Scientist: The target is a DUF6894 family protein from an unclassified Bradyrhizobium: MPRYVFRIRQGTYSSDVHVDLADHDAAWHEGAKVCSDLIRDVVEDLKDSPEWRLEVSDEADEPLYLFRLTAETFKKE

The starting antibody, numbered sequentially along each chain, is: VH: QVQLVQSGAEMKKPGSSVKVSCKASGGTFKLDIIDWVRQAPGQGLEWMGGIQVLFGVPKYAEKFQGRLTITADRATNTAYMELSSLRFEDTAIYYCARRMFDVKKQIWGYYWGQGTLVTVSS VL: DIVMTQSPLSLPVTPGEPASISCRSNQSLLDSAGRNRLNWYLQRPGQSPQVLIYFASNRLPGVPDRFSGSGSGTDFTLKISRVEAEDVGVYYCMQDLDMTATFGPGTKVDIK

Predicted complex (target, then binder):
């Protein structure tokens, strides 16, 4: 099975996880599943750290997908 | 607050298996990394393996590949390790440890269970 | 596998004096985000290990200012500016690159 790297980033948080999946489509679906599992927990944190990222790469570290959740505050106080 | 509580001490015979539980409270368990570390009498700390709970995929130190199984149950906030084919040298204190990130404060929390003594003897 | 070494393995100290512990890995501990995945632990006699420093130089809340970490890549140092009696125990460096972890052999700090 091909190996993929899933990188979660938010502020100074960083976590790299290696996952064996059948192909690139499986990697996309795993990324989407991760986002679905996390979205409620992540959204509250976006006020304090306004960008959350899930980066998916193949074993050669070539980027395949980026899932990004952002929130913007329009008042600078 | 954040707490890890491990199952109690075990007396085992060579060739048997042991399963140790590690129940987490506080924080968001599915975002955690759970490590299993042991310490034999008079020895240093030895990482056995860990699991990033969100993905449910464990990673093992090469030494334990094939006889260690790490799992996590998100419904009960509990991680488990099971070590099979026990030997006398597996006598040790087994710790679970929890790596948590506080997004608001941008700091890591590192929390250890109380340890579980596993004694392997005839 | 990543191999961690520590020096010295035994460090007798006099209270009030500085102490320094070195940690070395056989490969770079920089992660893909450019951070050093090196942690420092203290295990006091009869207690579970506790982390003092993460990302080579960041103290956890409640860790006294006298503890400081430095270094990058393969070479790291833990310093105690003024050793106190409560600082005795075994100090471990630990790498946690790529979801793995490897501890150094430990440095036993003791009052002489």
């Amino acid at each position: 099975m091909p190996r993929y790297v899933f990188r979660i980033r938010q502020g100074t948080y960083s976590s790299d996880v290696h996952v064996d999946l059948a192909d690139h489509d499986a990697a996309w679906h795993e990324g989407a599943k991760v986002c679905s599992d996390l979205i409620r927990d992540v959204v509250e944190d976006l006020k304090d750290s306004p960008e959350w990222r899930l980066e998916v790469s193949d074993e050669a570290d070539e980027p395949l997908y980026l899932f990004r959740l952002t929130a913007e505050t329009f008042k600078k106080e | 607050q954040v707490q890890l509580v491990q199952s109690g001490a075990e007396m085992k015979k060579p060739g048997s298996s042991v399963k140790v539980s590690c129940k987490a409270s506080g924080g968001t368990f599915k975002l955690d990394i759970i490590d299993w570390v042991r310490q034999a009498p008079g020895q240093g700390l030895e990482w056995m393996g860990g699991i990033q709970v969100l993905f449910g995929v464990p990673k093992y130190a090469e030494k334990f590949q094939g006889r260690l199984t790490i799992t996590a149950d998100r419904a009960t906030n509990t991680a488990y390790m099971e070590l099979s084919s026990l030997r006398f040298e597996d006598t040790a204190i087994y710790y679970c440890a929890r790596r948590m990130f506080d997004v608001k404060k941008q700091i890591w929390g590192y929390y250890w269970g109380q340890g579980t003594l596993v004694t392997v003897s005839s | 596998d990543i191999v961690m070494t520590q020096s010295p393995l035994s460090l007798p100290v006099t209270p009030g004096e500085p102490a320094s512990i070195s940690c070395r890995s056989n490969q770079s501990l920089l992660d893909s985000a450019g951070r050093n995945r090196l942690n420092w632990y203290l295990q006091r006699p009869g207690q579970s290990p506790q982390v003092l420093i993460y990302f080579a130089s960041n103290r956890l809340p409640g860790v006294p200012d006298r503890f400081s970490g430095s270094g990058s890549g393969t070479d790291f140092t833990l310093k105690i500016s003024r050793v106190e009696a409560e600082d005795v125990g075994v100090y471990y460096c630990m790498q946690d690159l790529d979801m793995t972890a490897t501890f150094g052999p430990g440095t036993k700090v003791d009052i002489k």

Colleague: All structures and binding outcomes here are predictions from modeled complexes, not measurements.

Scientist: Does H:D32→S, in heavy-chain CDR-H1, tend to improve or spoil binding?

Colleague: It is predicted to do neither. Neither side chain steadily contacts the target, though H:F101 loses touch with target T12. The start remains the working design.

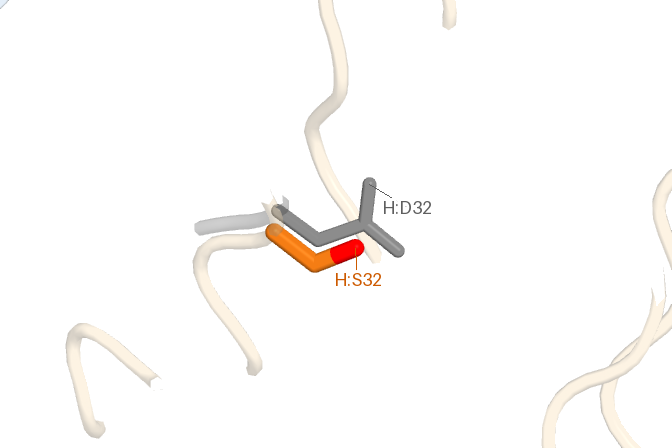
H:D32→S, with no target residue nearby; close-ups show old side chains gray, new ones orange and target residues blue. These views use one predicted model apiece and draw its polar contacts as dashes; some don't hold up in repeat predictions, and the text doesn't count them.

Scientist: H:L54→V in CDR-H2 with H:Q106→R in CDR-H3 would impair recognition. True?

Colleague: True, predicted recognition suffers badly. H:L54 rests against V34 and L38 (unprefixed residues are the target's), and H:Q106 hydrogen-bonds to T12. Shorter valine or bulkier arginine might disrupt these contacts, but the variant cannot be placed reliably, so the cause is uncertain.

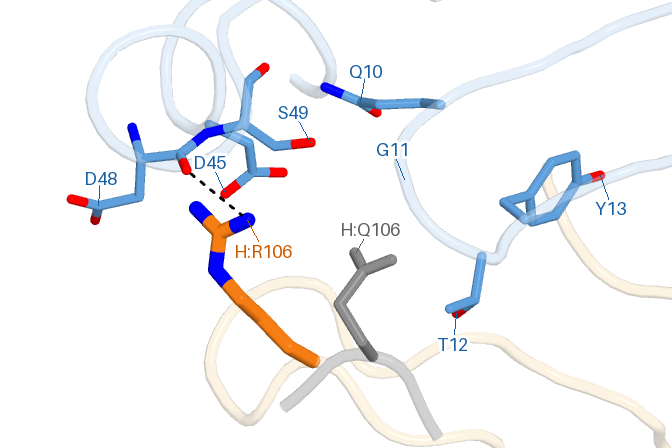
H:Q106→R near target Q10, T12, Y13 and D45.

Scientist: Do H:Q52→H and H:G56→N, in CDR-H2, bring stronger binding?

Colleague: Yes, stronger binding is predicted, and this becomes the working design. Histidine lies against V17 as glutamine does, and position 56 has no steady contact either way, so the contacts leave the gain unexplained.

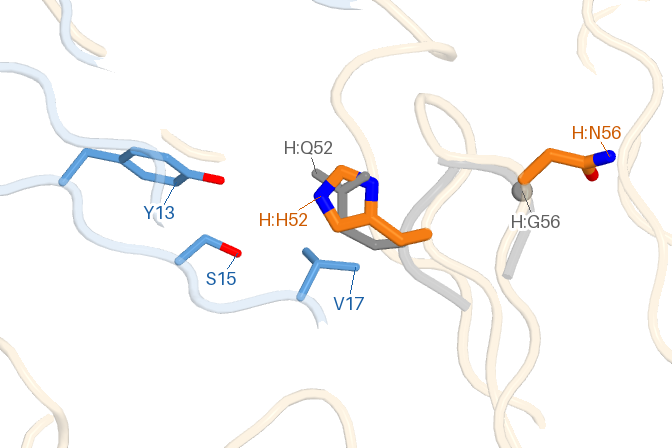
H:Q52→H and H:G56→N with target Y13, S15 and V17.

Scientist: Does reverting H:N56→G, with H:Y110→F in CDR-H3, raise, lower or preserve binding?

Colleague: It preserves predicted binding. Neither position steadily touches the target, although H:V57 leaves V17. This suggests H:H52 accounts for the previous gain. The working design stays.

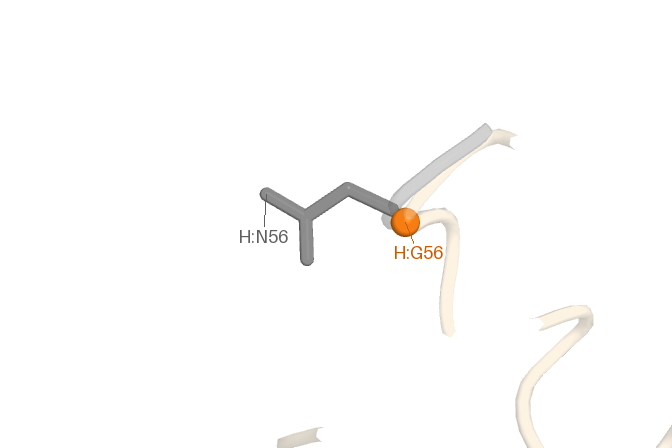
H:N56→G, with no target residue nearby.

Scientist: With H:Q106→S and, in light-chain CDR-L3, L:D98→T, does the antibody hold on as well?

Colleague: No, it is expected to hold less well. Serine keeps a hydrogen bond to T12 but loses glutamine's bond to its backbone, perhaps for lack of reach. Threonine removes a negative charge near D16 but only grazes H18, which aspartate rests against. Either substitution could be responsible.

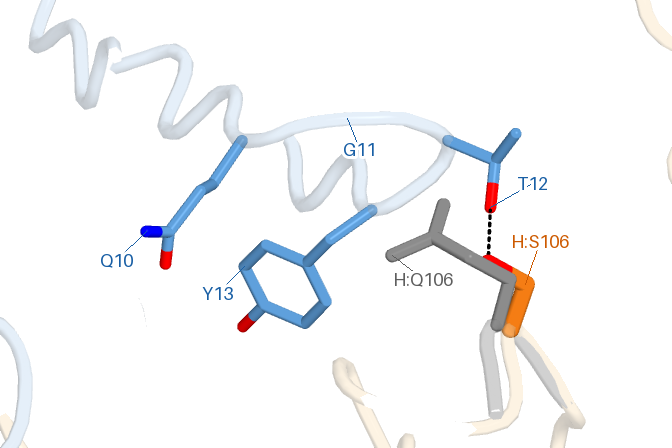
H:Q106→S with target Q10, G11, T12 and Y13.

Scientist: Does H:L31→I, in CDR-H1, tend to help or hurt?

Colleague: Neither, by prediction, so it is not kept. Both similarly sized hydrophobic side chains meet L38, although H:K30 loses its salt bridge to D41.

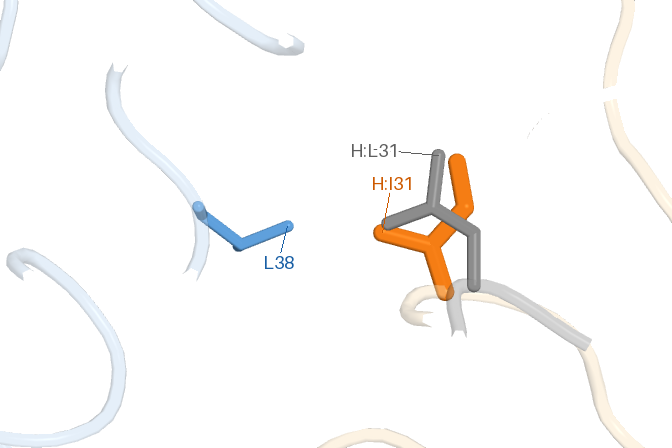
H:L31→I beside target L38.

Scientist: H:V103→S with H:W108→Y, both in CDR-H3, would impair recognition. True?

Colleague: Not true; predicted recognition improves, and both enter the working design. Serine replaces valine's nonpolar contact with a hydrogen bond to D45. Tyrosine keeps tryptophan's contact with Y13 and adds a hydrogen bond to the S14 backbone. Both hydroxyls plausibly help, though their shares are unknown.

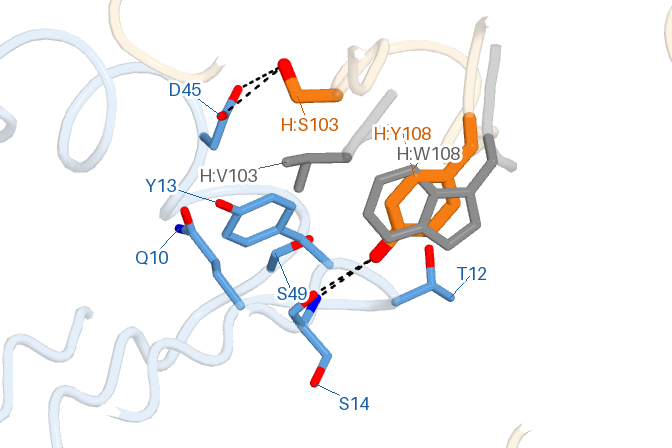
H:V103→S and H:W108→Y with target Y13, S14 and D45.

Scientist: Does L:S57→T, in CDR-L2, strengthen binding?

Colleague: No, computed binding matches the working design. Neither residue steadily engages the target, and serine stays.

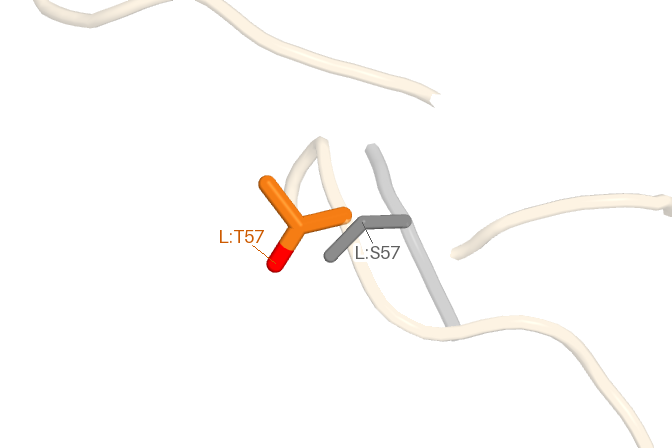
L:S57→T, with no target residue nearby.

Scientist: Do H:K59→Y, H:F101→L and L:R35→K raise, lower or preserve binding?

Colleague: They lower predicted binding sharply. H:K59 only brushes H18, but H:F101 covers T12 and Y13, and L:R35, in CDR-L1, hydrogen-bonds to the T12 and S14 backbone. No replacement holds a steady contact, and H:Q106 loses its bonds to T12. The grip around that target loop apparently depends on several cooperating side chains.

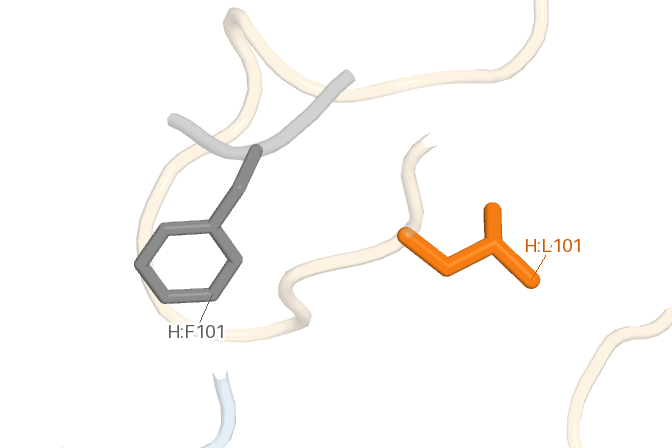
H:F101→L, with the old binder laid onto the new pose and no target residue nearby.

Scientist: Does the variant with H:L31→F and H:V57→S hold on as well?

Colleague: No, far less well in the prediction. Phenylalanine keeps the L38 contact and reaches D41, while serine gives up valine's contact with V19 and merely skims V17 and H18. A bulky ring beside a carboxylate could be costly, as could lost hydrophobic contact in CDR-H2.

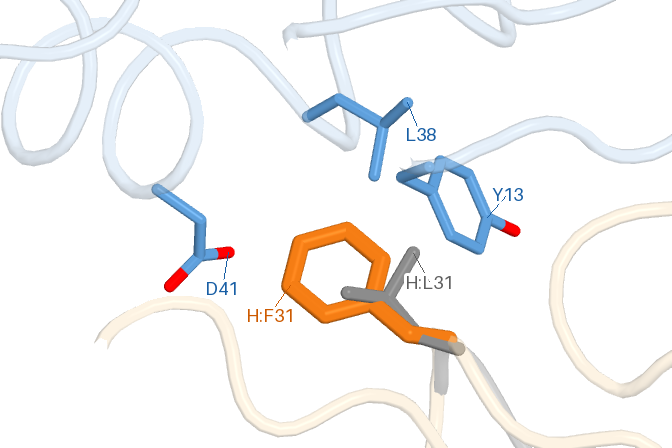
H:L31→F with target Y13, L38 and D41.

Scientist: Does H:T28→N, in CDR-H1, tend to improve or spoil binding?

Colleague: It is predicted to improve it, and joins the working design. Threonine hardly reaches D41, whereas asparagine hydrogen-bonds to it. The longer side chain probably brings a donor within range of this helix carboxylate.

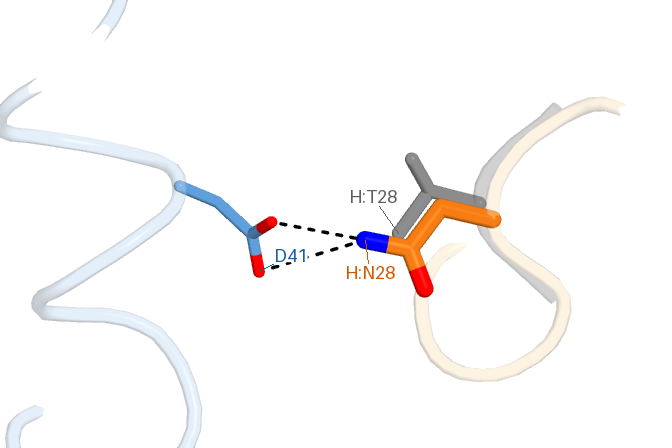
H:T28→N beside target D41.

Scientist: H:F55→M in CDR-H2 with H:F101→H would impair recognition. True?

Colleague: True, and the predicted loss is large. Methionine keeps phenylalanine's contacts with F6, V17 and V34 but trades I8 for charged E30, a poorer partner for a nonpolar chain. Histidine still meets T12 and Y13, yet H:Q106 again loses its bonds to T12. Either phenylalanine may matter.

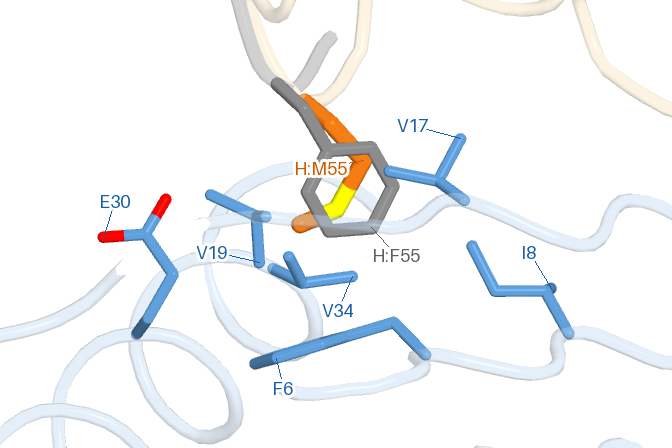
H:F55→M with target F6, I8, V17, E30 and V34.

Scientist: Do H:D32→S, H:P58→A and H:R99→E, one in each heavy CDR, bring stronger binding?

Colleague: Yes, binding is predicted to strengthen, and all three enter the working design. None steadily contacts the target before or after, so the effect may be indirect. H:L31 gains contact with W52, H:N28 rests against D41 without its hydrogen bond, and H:F55 and H:V57 leave I8 and V19. H:D32→S alone is neutral in the starting design, so the source of the gain is unclear.

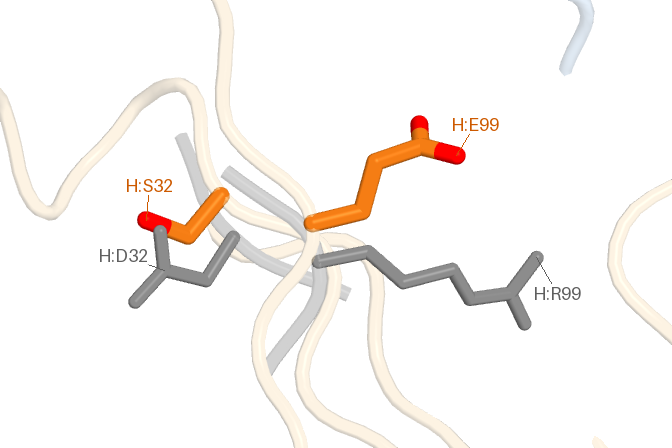
H:D32→S and H:R99→E, with no target residue nearby.

Scientist: Do L:L30→V, L:S57→T and L:A101→G, one in each light CDR, raise, lower or preserve binding?

Colleague: They preserve it in the prediction and are not kept. None makes steady contact. H:N28 regains its bond to D41, while L:D98 approaches the like-charged D16.

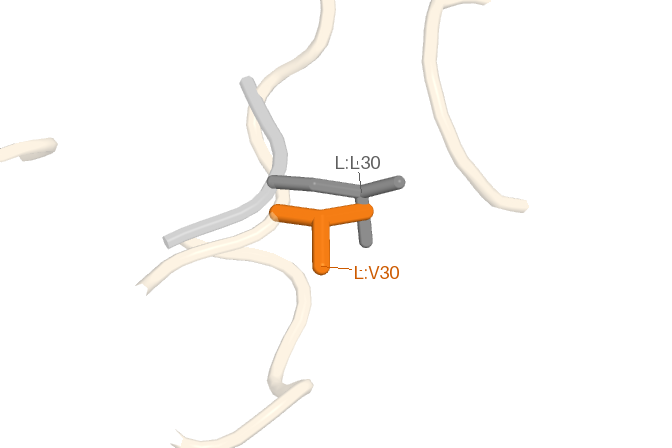
L:L30→V, with no target residue nearby.

Scientist: With H:F101→Y, H:S103→N and L:D98→S, does it hold on as well?

Colleague: No, the predicted hold weakens. Tyrosine keeps the ring contacts and adds a hydrogen bond to T12, and asparagine still bonds to D45. But serine scarcely reaches H18, H:Q106 swaps Q10 for S49, and H:L31 and H:F55 lose target W52 and L54. An added hydrogen bond need not offset losses elsewhere.

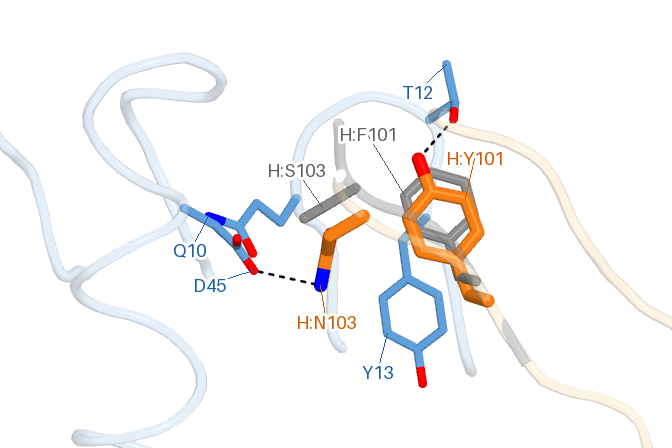
H:F101→Y and H:S103→N with target Q10, T12, Y13 and D45.

Scientist: Does L:L30→V alone tend to improve or spoil binding?

Colleague: It seems to do neither in the model. Neither residue has a steady target contact, so leucine stays.

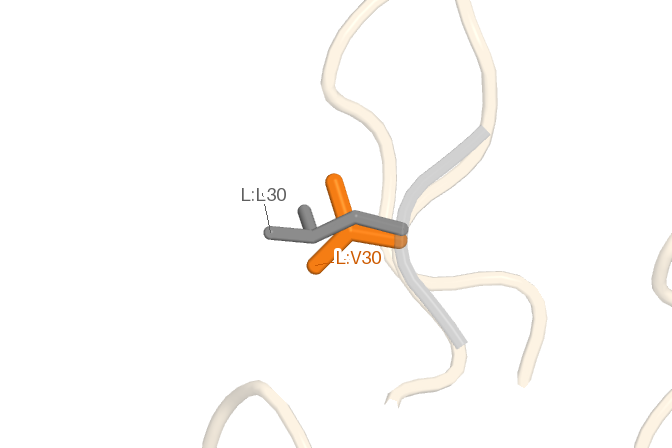
L:L30→V on its own, with no target residue nearby.

Scientist: Which design is best overall?

Colleague: The one carrying H:T28→N, H:D32→S, H:Q52→H, H:G56→N, H:P58→A, H:R99→E, H:V103→S and H:W108→Y, with the light chain unchanged. It is predicted to bind far better than the start, through a confidently modeled interface: VH: QVQLVQSGAEMKKPGSSVKVSCKASGGNFKLSIIDWVRQAPGQGLEWMGGIHVLFNVAKYAEKFQGRLTITADRATNTAYMELSSLRFEDTAIYYCAREMFDSKKQIYGYYWGQGTLVTVSS VL: DIVMTQSPLSLPVTPGEPASISCRSNQSLLDSAGRNRLNWYLQRPGQSPQVLIYFASNRLPGVPDRFSGSGSGTDFTLKISRVEAEDVGVYYCMQDLDMTATFGPGTKVDIK

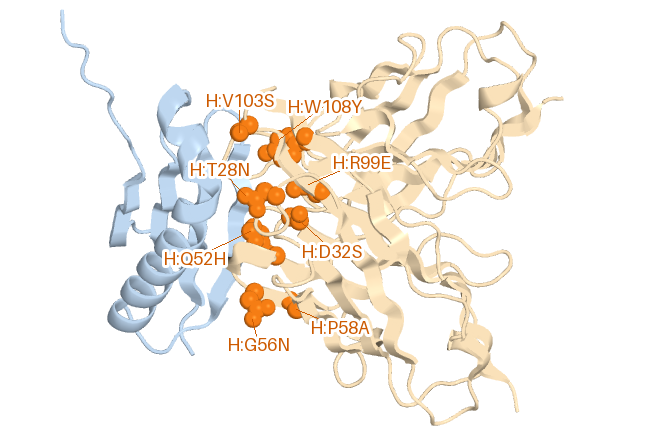
The final complex, with the target pale blue, the binder pale orange and substituted side chains as orange spheres.

Scientist: What does this target want from a binder?

Colleague: The predictions favor hydrophobic side chains across its strands and helix: H:L54 against V34 and L38, H:F55 against F6, V17, V34 and L54, H:V57 against V17, and an aliphatic H:L31 by W52. H:H52 also meets V17 and hydrogen-bonds to S15.

Around T12, Y13 and S14, they favor aromatic H:F101 and H:Y108, with hydrogen bonds from H:Q106 and L:R35. Acidic D37, D41 and D45 suit positive or polar partners: H:R74 in the framework, H:K30, H:N28 and H:S103.

They disfavor the variants that replace H:F101, H:Q106 or L:D98, or that shrink or swap the hydrophobic residues of CDR-H2. Those losses all come from combined substitutions, so individual blame remains an inference.